Shaping a nanobody against an ArnR1-like winged helix protein

The target is an ArnR1-like winged helix-turn-helix domain-containing protein from a Candidatus Bathyarchaeota archaeon.

Target sequence: MSRGVRRKTILPETAEVFYKGRWIKASEIVPERVPKTKIEEARNEIVRRVISEIQSSSESSLTRPELIKICEDVSKERGLKRRVNYRFLLERGILGRLKGTRRYFLTEKAKEIYPELFAS

Starting nanobody, numbered sequentially along the chain like the target: QVQLVESGGGLVQAGGSLRLSCAASRSIDNFVYIGWYRQAPGKQRELVADIDFQGNPDYADSVKGRFTIARDNAKNTAYLQMNSLKPEDTAVYYCNAEDFYYTEDGLWGQGTQVTVSS

Predicted structure:
Amino acid sequence: MSRGVRRKTILPETAEVFYKGRWIKASEIVPERVPKTKIEEARNEIVRRVISEIQSSSESSLTRPELIKICEDVSKERGLKRRVNYRFLLERGILGRLKGTRRYFLTEKAKEIYPELFAS
Amino acid sequence: QVQLVESGGGLVQAGGSLRLSCAASRSIDNFVYIGWYRQAPGKQRELVADIDFQGNPDYADSVKGRFTIARDNAKNTAYLQMNSLKPEDTAVYYCNAEDFYYTEDGLWGQGTQVTVSS
């Protein structure tokens, strides 16, 4: 039987997959991740505020409490049930922690990803 | 609440070795970093070493090449191997960590004395 299956990243709707302890058709899987775009929109706003706050800061950096406050504020404004965590800023390389400090700084990668936020 | 339990300090002759341990009461997968500061009498507390959630170690210049930090996520423990100890390494060593998900400022152990005799 066919074919075409080696370079594919998307399963046919009739393909059977093992899901929650049994074999089902791929078309029968119901996604539970309804608010994914809502979370990513919040993350994008967090990035914008973090960059703005750092650029206006006399220390050109943020502390952990300041990061948490930005995340809390954005999460509340967008009606999210749980606070969006700042971990993604470090995972994506947008922020880095400077050696021997408790302060977080923008990386060059942040400028590469969000050049419009650094245009001045 | 997260607790850090330190062990491994003591008295050792110059040139000797000690291994400090810091065991956390929860998964260290959620720590931004875990490591040690030290404070000698009359001096400011200084970073010795830490290791971040991605496995990147950081060392004070005074200990590079002599100290090695590692983490064992399965045991929720960080280790500081201290080799070629010198009298100037004498201090109270404090385990320190920061959690991604809790709002409290950093977590601190109660400290363990390291004394290096000449």

Every structure and binding outcome here is computed, and none has been measured.

What does F53→E do in the nanobody's CDR2? Predicted binding is much weaker than for the starting design, our initial baseline. F53 rests against L90 and E91 on a target helix, and the mutant has no reliable placement on the target. Glutamate probably gives up a greasy contact with the leucine while bringing a negative charge close to E91.

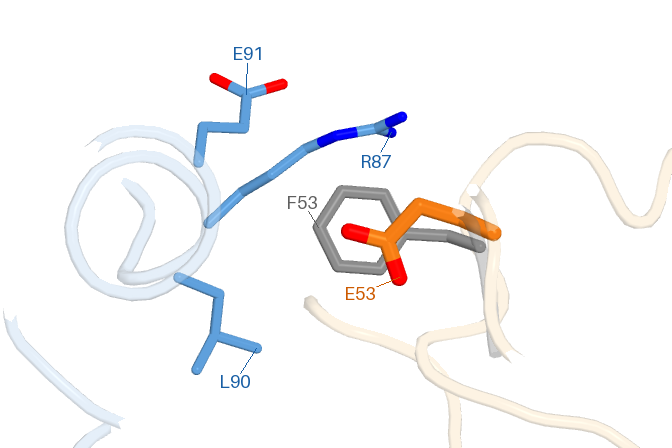
F53→E overlaid on the baseline pose near target R87, L90 and E91, with the old side chain gray, the new one orange and target residues blue. The close-ups each come from a single predicted structure, whose polar contacts are dashed; the description keeps to bonds found in a majority of the models.

How does D58→Y + T103→P + E104→G fare, spanning CDR2 and CDR3? It is far less likely to bind, by the model, and no convincing complex emerges. In the baseline, D58 forms a salt bridge with target K99, T103 makes a backbone hydrogen bond to target R64, and E104 only grazes that arginine. Proline restricts a backbone and glycine loosens it, so CDR3 may be reshaped, but the three effects cannot be separated.

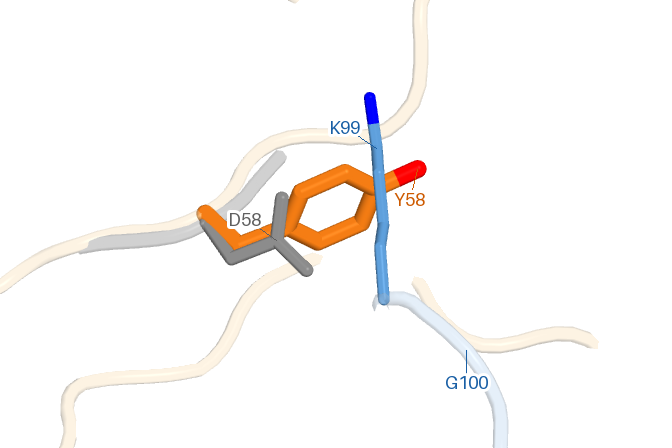
D58→Y overlaid on the baseline pose beside target K99 and G100.

What about Y33→H + T103→I, in CDR1 and CDR3? The pair is predicted to impair binding. Y33 lies against target R97, whereas histidine touches and hydrogen bonds to both R97 and R102. However, I103 lacks the threonine's backbone bond to target R64, and nanobody E98 loses its hydrogen bond to target Y104. The losses around CDR3 may outweigh what histidine adds.

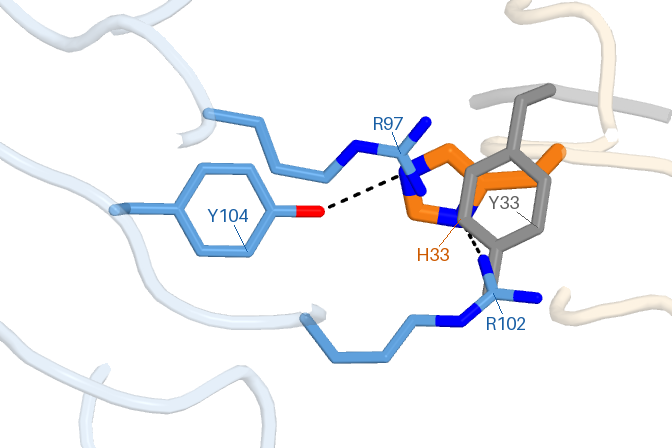
Y33→H with target R97, R102 and Y104.

What happens with V32→R + D99→E + D105→K, again in CDR1 and CDR3? The result is a large predicted loss, with no dependable binding pose. Originally V32 brushes target Y86, L90 and Y104, D99 has a backbone bond to target R64, and D105 makes no lasting contact. Adding positive charge against an arginine-rich surface is a plausible problem, as is the bulk of arginine at position 32.

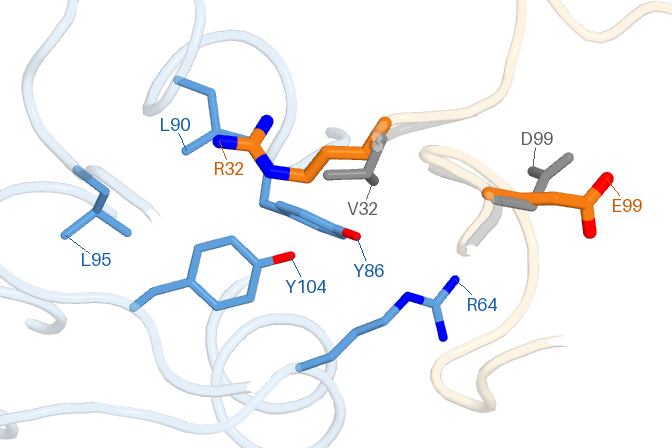
V32→R and D99→E overlaid on the baseline pose among target R64, Y86, L90, L95 and Y104.

How does the target receive V32→D + Y101→D, in the same two loops? Predicted binding is much stronger, and this mutant becomes the baseline. Where valine made only glancing contact, D32 hydrogen bonds to target Y86 and Y104 and sits against Y86. D101 keeps the backbone bond to target R83, adds a salt bridge to it, and hydrogen bonds to N85, which the tyrosine simply leaned on.

Elsewhere, nanobody L47 meets target G100, while E98 loses its bond to target Y104. Both aspartates seem well matched, since carboxylates accept hydrogen bonds from tyrosine and asparagine and pair with arginine, but they share the credit.

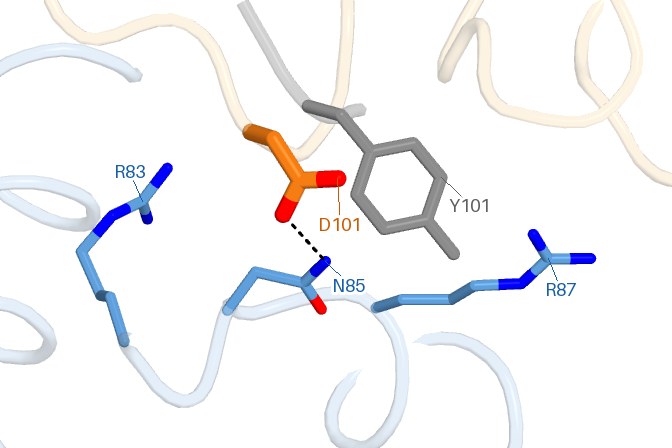
Y101→D beside target R83, N85 and R87.

What does F100→L do in CDR3? It is computed to be strongly unfavorable, leaving the nanobody without a credible pose. The phenylalanine nestles against target N85, Y86, R87 and L90. Leucine is also hydrophobic, so greasiness alone appears insufficient, and this site probably needs the size and flat face of the ring.

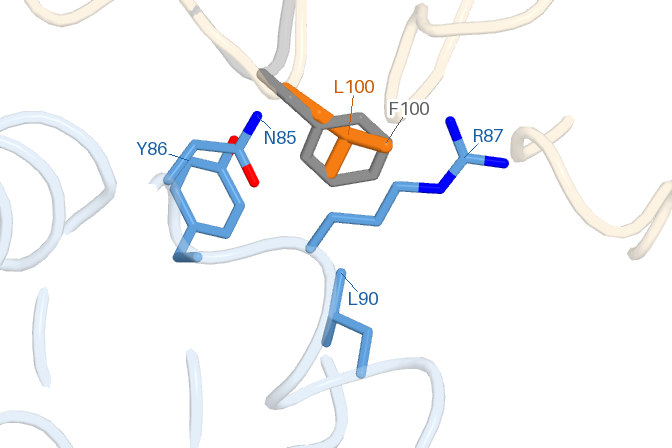
F100→L overlaid on the baseline pose among target N85, Y86, R87 and L90.

Where does Y33→F + F53→L, in CDR1 and CDR2, leave the design? It is less likely to bind, by the model. F33 still lies against target R97 and R102, but lacks the hydrogen bond that Y33 makes to R102 in this baseline. L53 only skims target R87 and E91, where phenylalanine covered both along with L90. Nanobody D32 settles against target Y104 and L47 leaves target G100. Thinner packing at position 53 is a reasonable suspect, though it is not isolated.

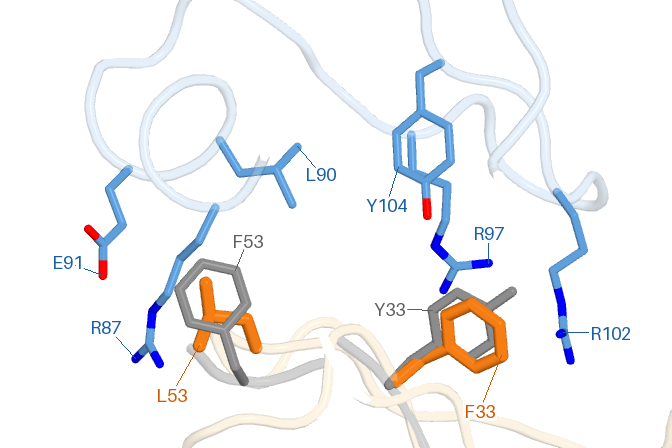
Y33→F and F53→L with target R87, L90, E91, R97, R102 and Y104.

What follows from Y33→R + D50→N + F100→Q, one replacement in each CDR? Together they are predicted to impair binding severely, and no trustworthy pose remains. R33 would put a positive charge beside target R97 and R102, just as N50 removes the acid that forms salt bridges with them. Q100 also takes away the ring lying on target N85, Y86, R87 and L90. Any of these could be costly.

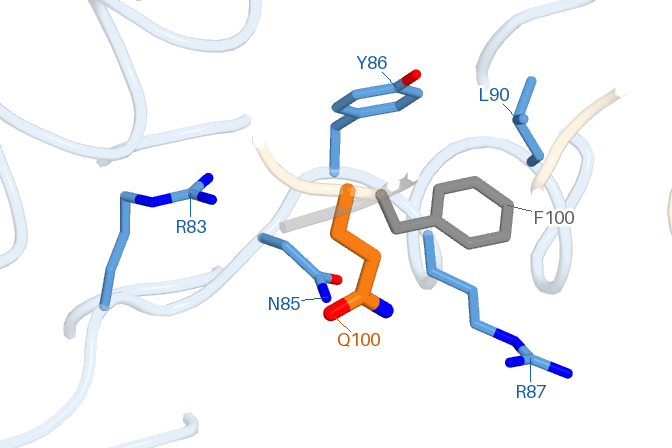
F100→Q overlaid on the baseline pose near target R83, N85, Y86, R87 and L90.

How about F53→Y + D101→N, in CDR2 and CDR3? Predicted binding is far weaker. Y53 still covers target R87, L90 and E91, and N101 retains the hydrogen bonds to target R83 and N85. The salt bridge to R83 disappears, as does the contact between nanobody L47 and target G100. Lost charge or an awkward hydroxyl could contribute, but such modest contact changes hardly explain the size of the drop.

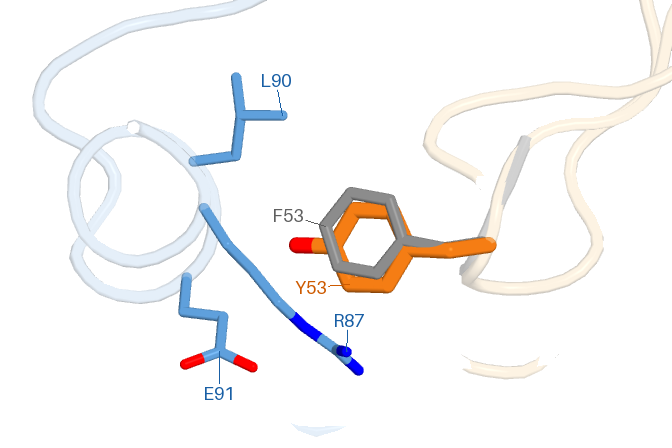
F53→Y beside target R87, L90 and E91, with the baseline nanobody overlaid on the mutant's pose.

What is the effect of N30→V + Y33→F, both in CDR1? This is a predicted loss. N30 lightly touches target N85 and R87, while valine has no consistent partner. F33 stays against target R102 but gives up the hydrogen bond to it and the contact with R97, and nanobody L47 again leaves target G100. Both mutants carrying F33 fall short, though each has another replacement.

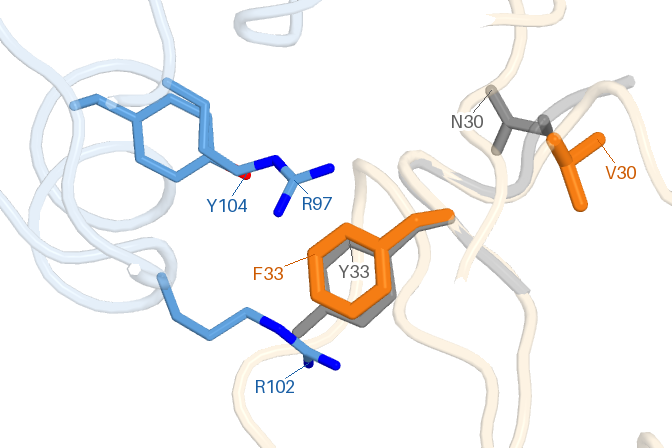
The N30→V + Y33→F mutant near target R97, R102 and Y104, with the baseline nanobody overlaid on its pose.

What comes of F53→Y + D58→M + N96→D, across CDR2 and CDR3? The combination is computed to be highly unfavorable, and its position on the target is uncertain. In the baseline, F53 covers target R87, L90 and E91, D58 touches target K99 and bonds to the backbone of G100, and N96 grazes target R102. Y53 has now appeared in two large predicted losses, which casts suspicion on its hydroxyl without settling the matter.

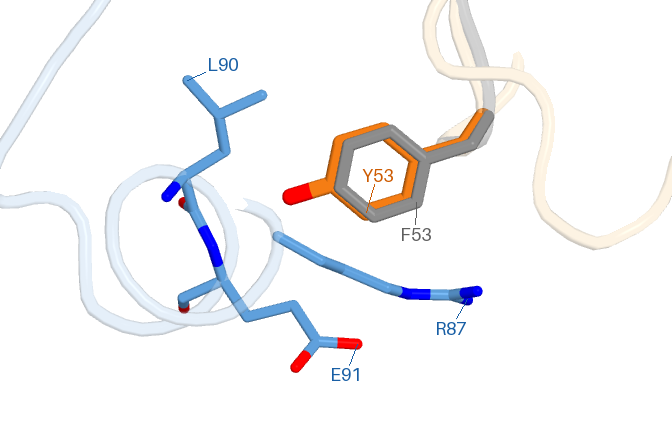
F53→Y overlaid on the baseline pose near target R87, L90 and E91.

How does Y33→L + D58→Y + E98→D, spread over all three CDRs, compare? It is more likely to bind, by the model, and becomes the baseline. L33 keeps contact with target R97 and R102 without the tyrosine's hydrogen bond. Y58 lies against target K99 and G100, trading a hydrogen bond for broader packing. D98 preserves the salt bridge to target R64 and adds one to R102, although framework Y37 stops packing against R102.

The shorter acid may fit better between the two arginines, but no replacement is tested alone. Evidently neither tyrosine at 58 nor losing the hydroxyl at 33 rules out a predicted gain.

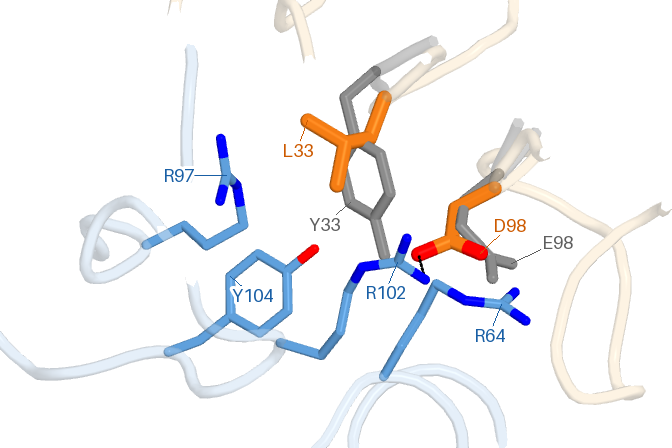
Y33→L and E98→D with target R64, R97, R102 and Y104.

What does Y102→G do in the nanobody's CDR3? It is predicted to improve binding and is carried forward as the baseline. The tyrosine's contact is a backbone bond to target R64, whereas glycine makes one to target R83. Nanobody F100 also gains a backbone bond to R83, T103 gains one to R64 while leaving target I68, and N30 bonds to target R87. Glycine's flexibility probably lets the loop present its backbone more effectively.

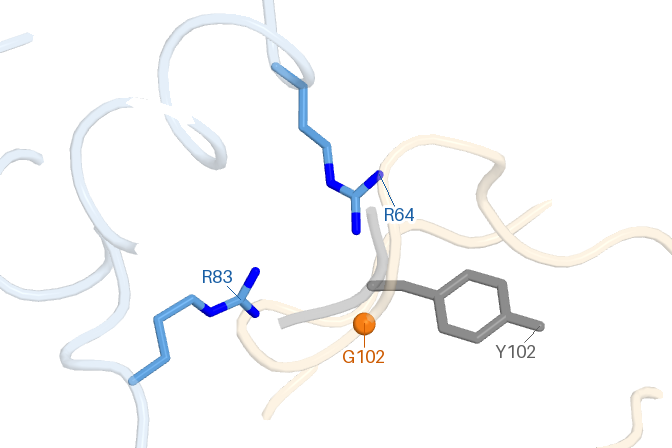
Y102→G with target R64 and R83.

What about D98→N + D101→N, also in CDR3? Predicted binding is weaker. N98 still touches target R64 but loses the salt bridges to R64 and R102, while N101 keeps the aspartate's hydrogen bonds to target R83 and N85. Asparagine closely matches aspartate in shape, so the missing charge is the likely cause, most visibly at position 98.

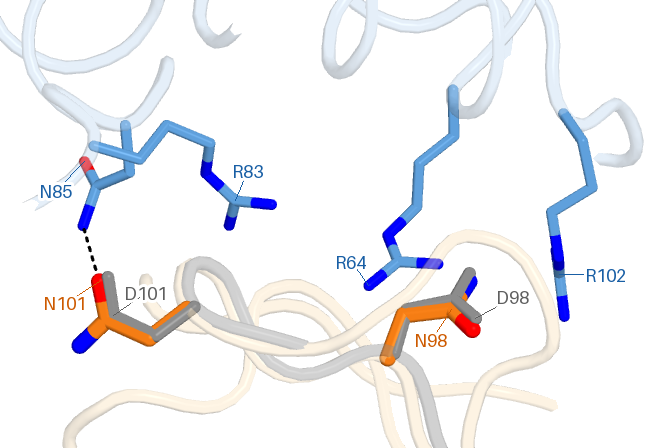
D98→N and D101→N with target R64, R83, N85 and R102.

How does F53→L + Y58→F + D98→S play out in CDR2 and CDR3? It brings a large predicted loss, and the nanobody shifts. L53 only skims target R87, F58 moves off target K99 to lie along G100, T101 and R102, and S98 forms neither of the aspartate's salt bridges. Nanobody D99 picks up a salt bridge to target R64, but L33, Y37 and F100 lose contacts with target R97, R102 and R83, respectively. Weakening positions 53 and 98 together may let the interface slide.

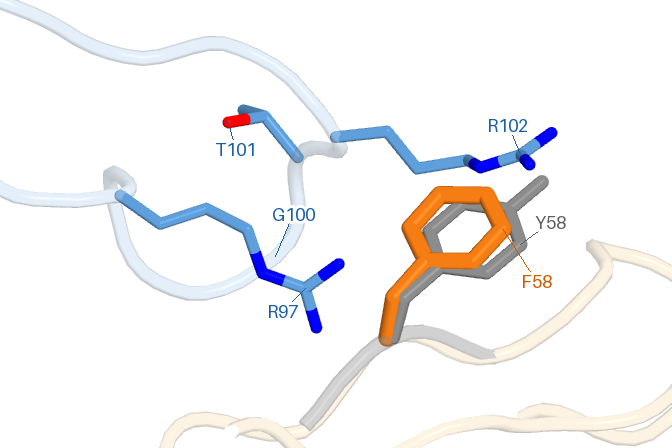
Y58→F near target R97, G100, T101 and R102, with the baseline nanobody overlaid on the mutant's pose.

What does L33→M do in CDR1? Predicted binding is essentially unchanged, so leucine stays. Methionine keeps the contact with target R97 but not R102. Nanobody D50 gains a salt bridge to R97, while Y37 loses its hydrogen bond to R102. These changes may roughly cancel, suggesting some tolerance among nonpolar, nonaromatic side chains here.

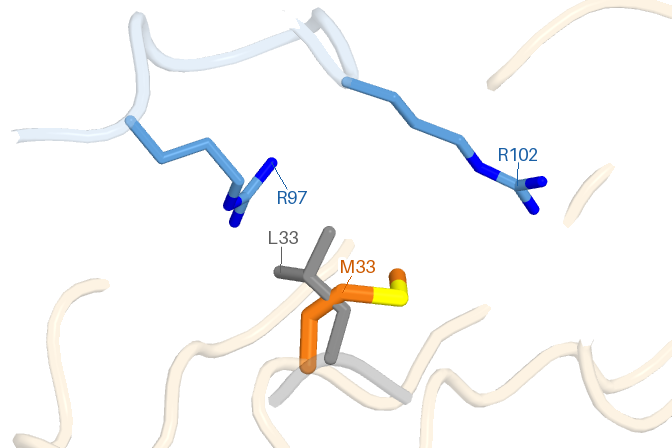
L33→M beside target R97 and R102.

What happens with N30→G + F53→W + D101→G, one in each CDR? The mutant is much less likely to bind, by the model, and its pose moves. G30 loses the hydrogen bond to target R87, W53 touches L90 and E91 but not R87, and G101 keeps the backbone bond to target R83 but loses the bond to N85.

Nanobody F100 and G102 also let go of R83, and Y58 leaves target K99. New contacts from nanobody D50 and N56 to target R97, and from L47 to target R102, apparently do not compensate. The larger ring and the missing polar side chains could each be responsible.

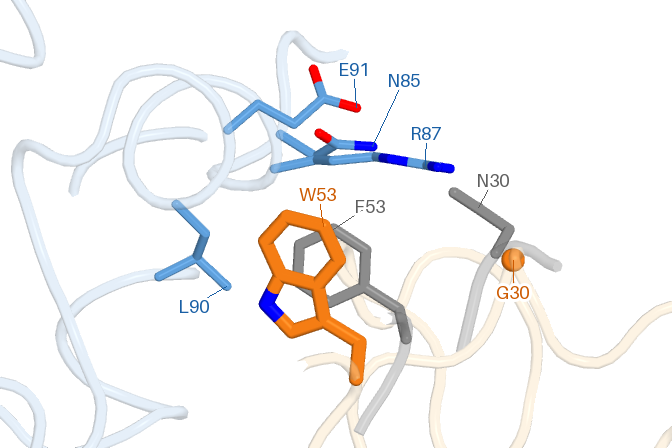
F53→W and N30→G with target N85, R87, L90 and E91.

What does D32→Y do in CDR1? It is computed to be strongly unfavorable, with no well-defined complex. Aspartate hydrogen bonds to target Y86 and Y104, and a bulky tyrosine probably cannot fit the same space or reproduce those bonds. This single replacement supports a real role for D32 in the modelled interface.

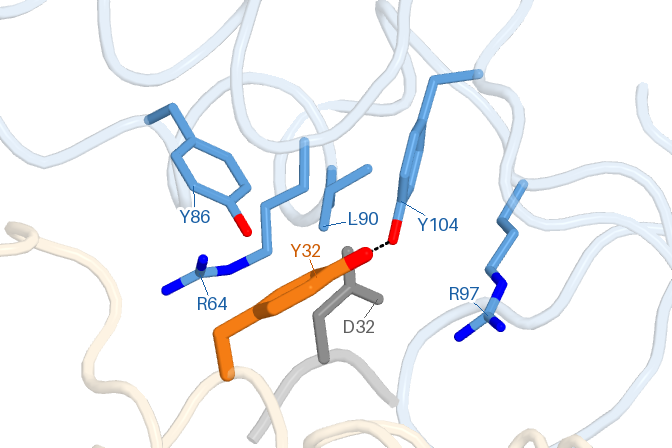
D32→Y overlaid on the baseline pose among target R64, Y86, L90, R97 and Y104.

The best design overall carries V32→D + Y33→L + D58→Y + E98→D + Y101→D + Y102→G. Its predicted binding is much stronger than the starting nanobody's, and its interface is modelled with confidence.

Final sequence: QVQLVESGGGLVQAGGSLRLSCAASRSIDNFDLIGWYRQAPGKQRELVADIDFQGNPYYADSVKGRFTIARDNAKNTAYLQMNSLKPEDTAVYYCNADDFDGTEDGLWGQGTQVTVSS

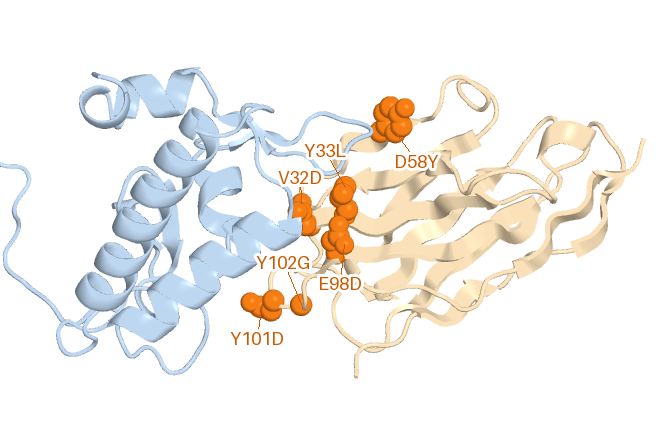
The final complex, with the target pale blue, the nanobody pale orange and side chains that differ from the start as orange spheres.

For this target, the predictions favor short acids combined with well-fitted aromatic rings. On the nanobody, that means aspartate at 32 for target Y86 and Y104, at 98 for target R64 and R102, and at 101 for target R83 and N85. Phenylalanine is preferred at 100, against target N85, Y86, R87 and L90, and at 53, against R87, L90 and E91. Glycine at 102 seems to help the CDR3 backbone engage target R64 and R83. Leucine or methionine suits position 33, and tyrosine at 58 can cover target K99 and G100.

The clearest things to avoid, by the predictions, are an acid at nanobody position 53, leucine at 100 and a bulky ring at 32. Combined replacements also argue, less directly, against other substitutes for F53, neutralizing the CDR3 aspartates at 98 and 101, and adding positive charge opposite the target's arginines.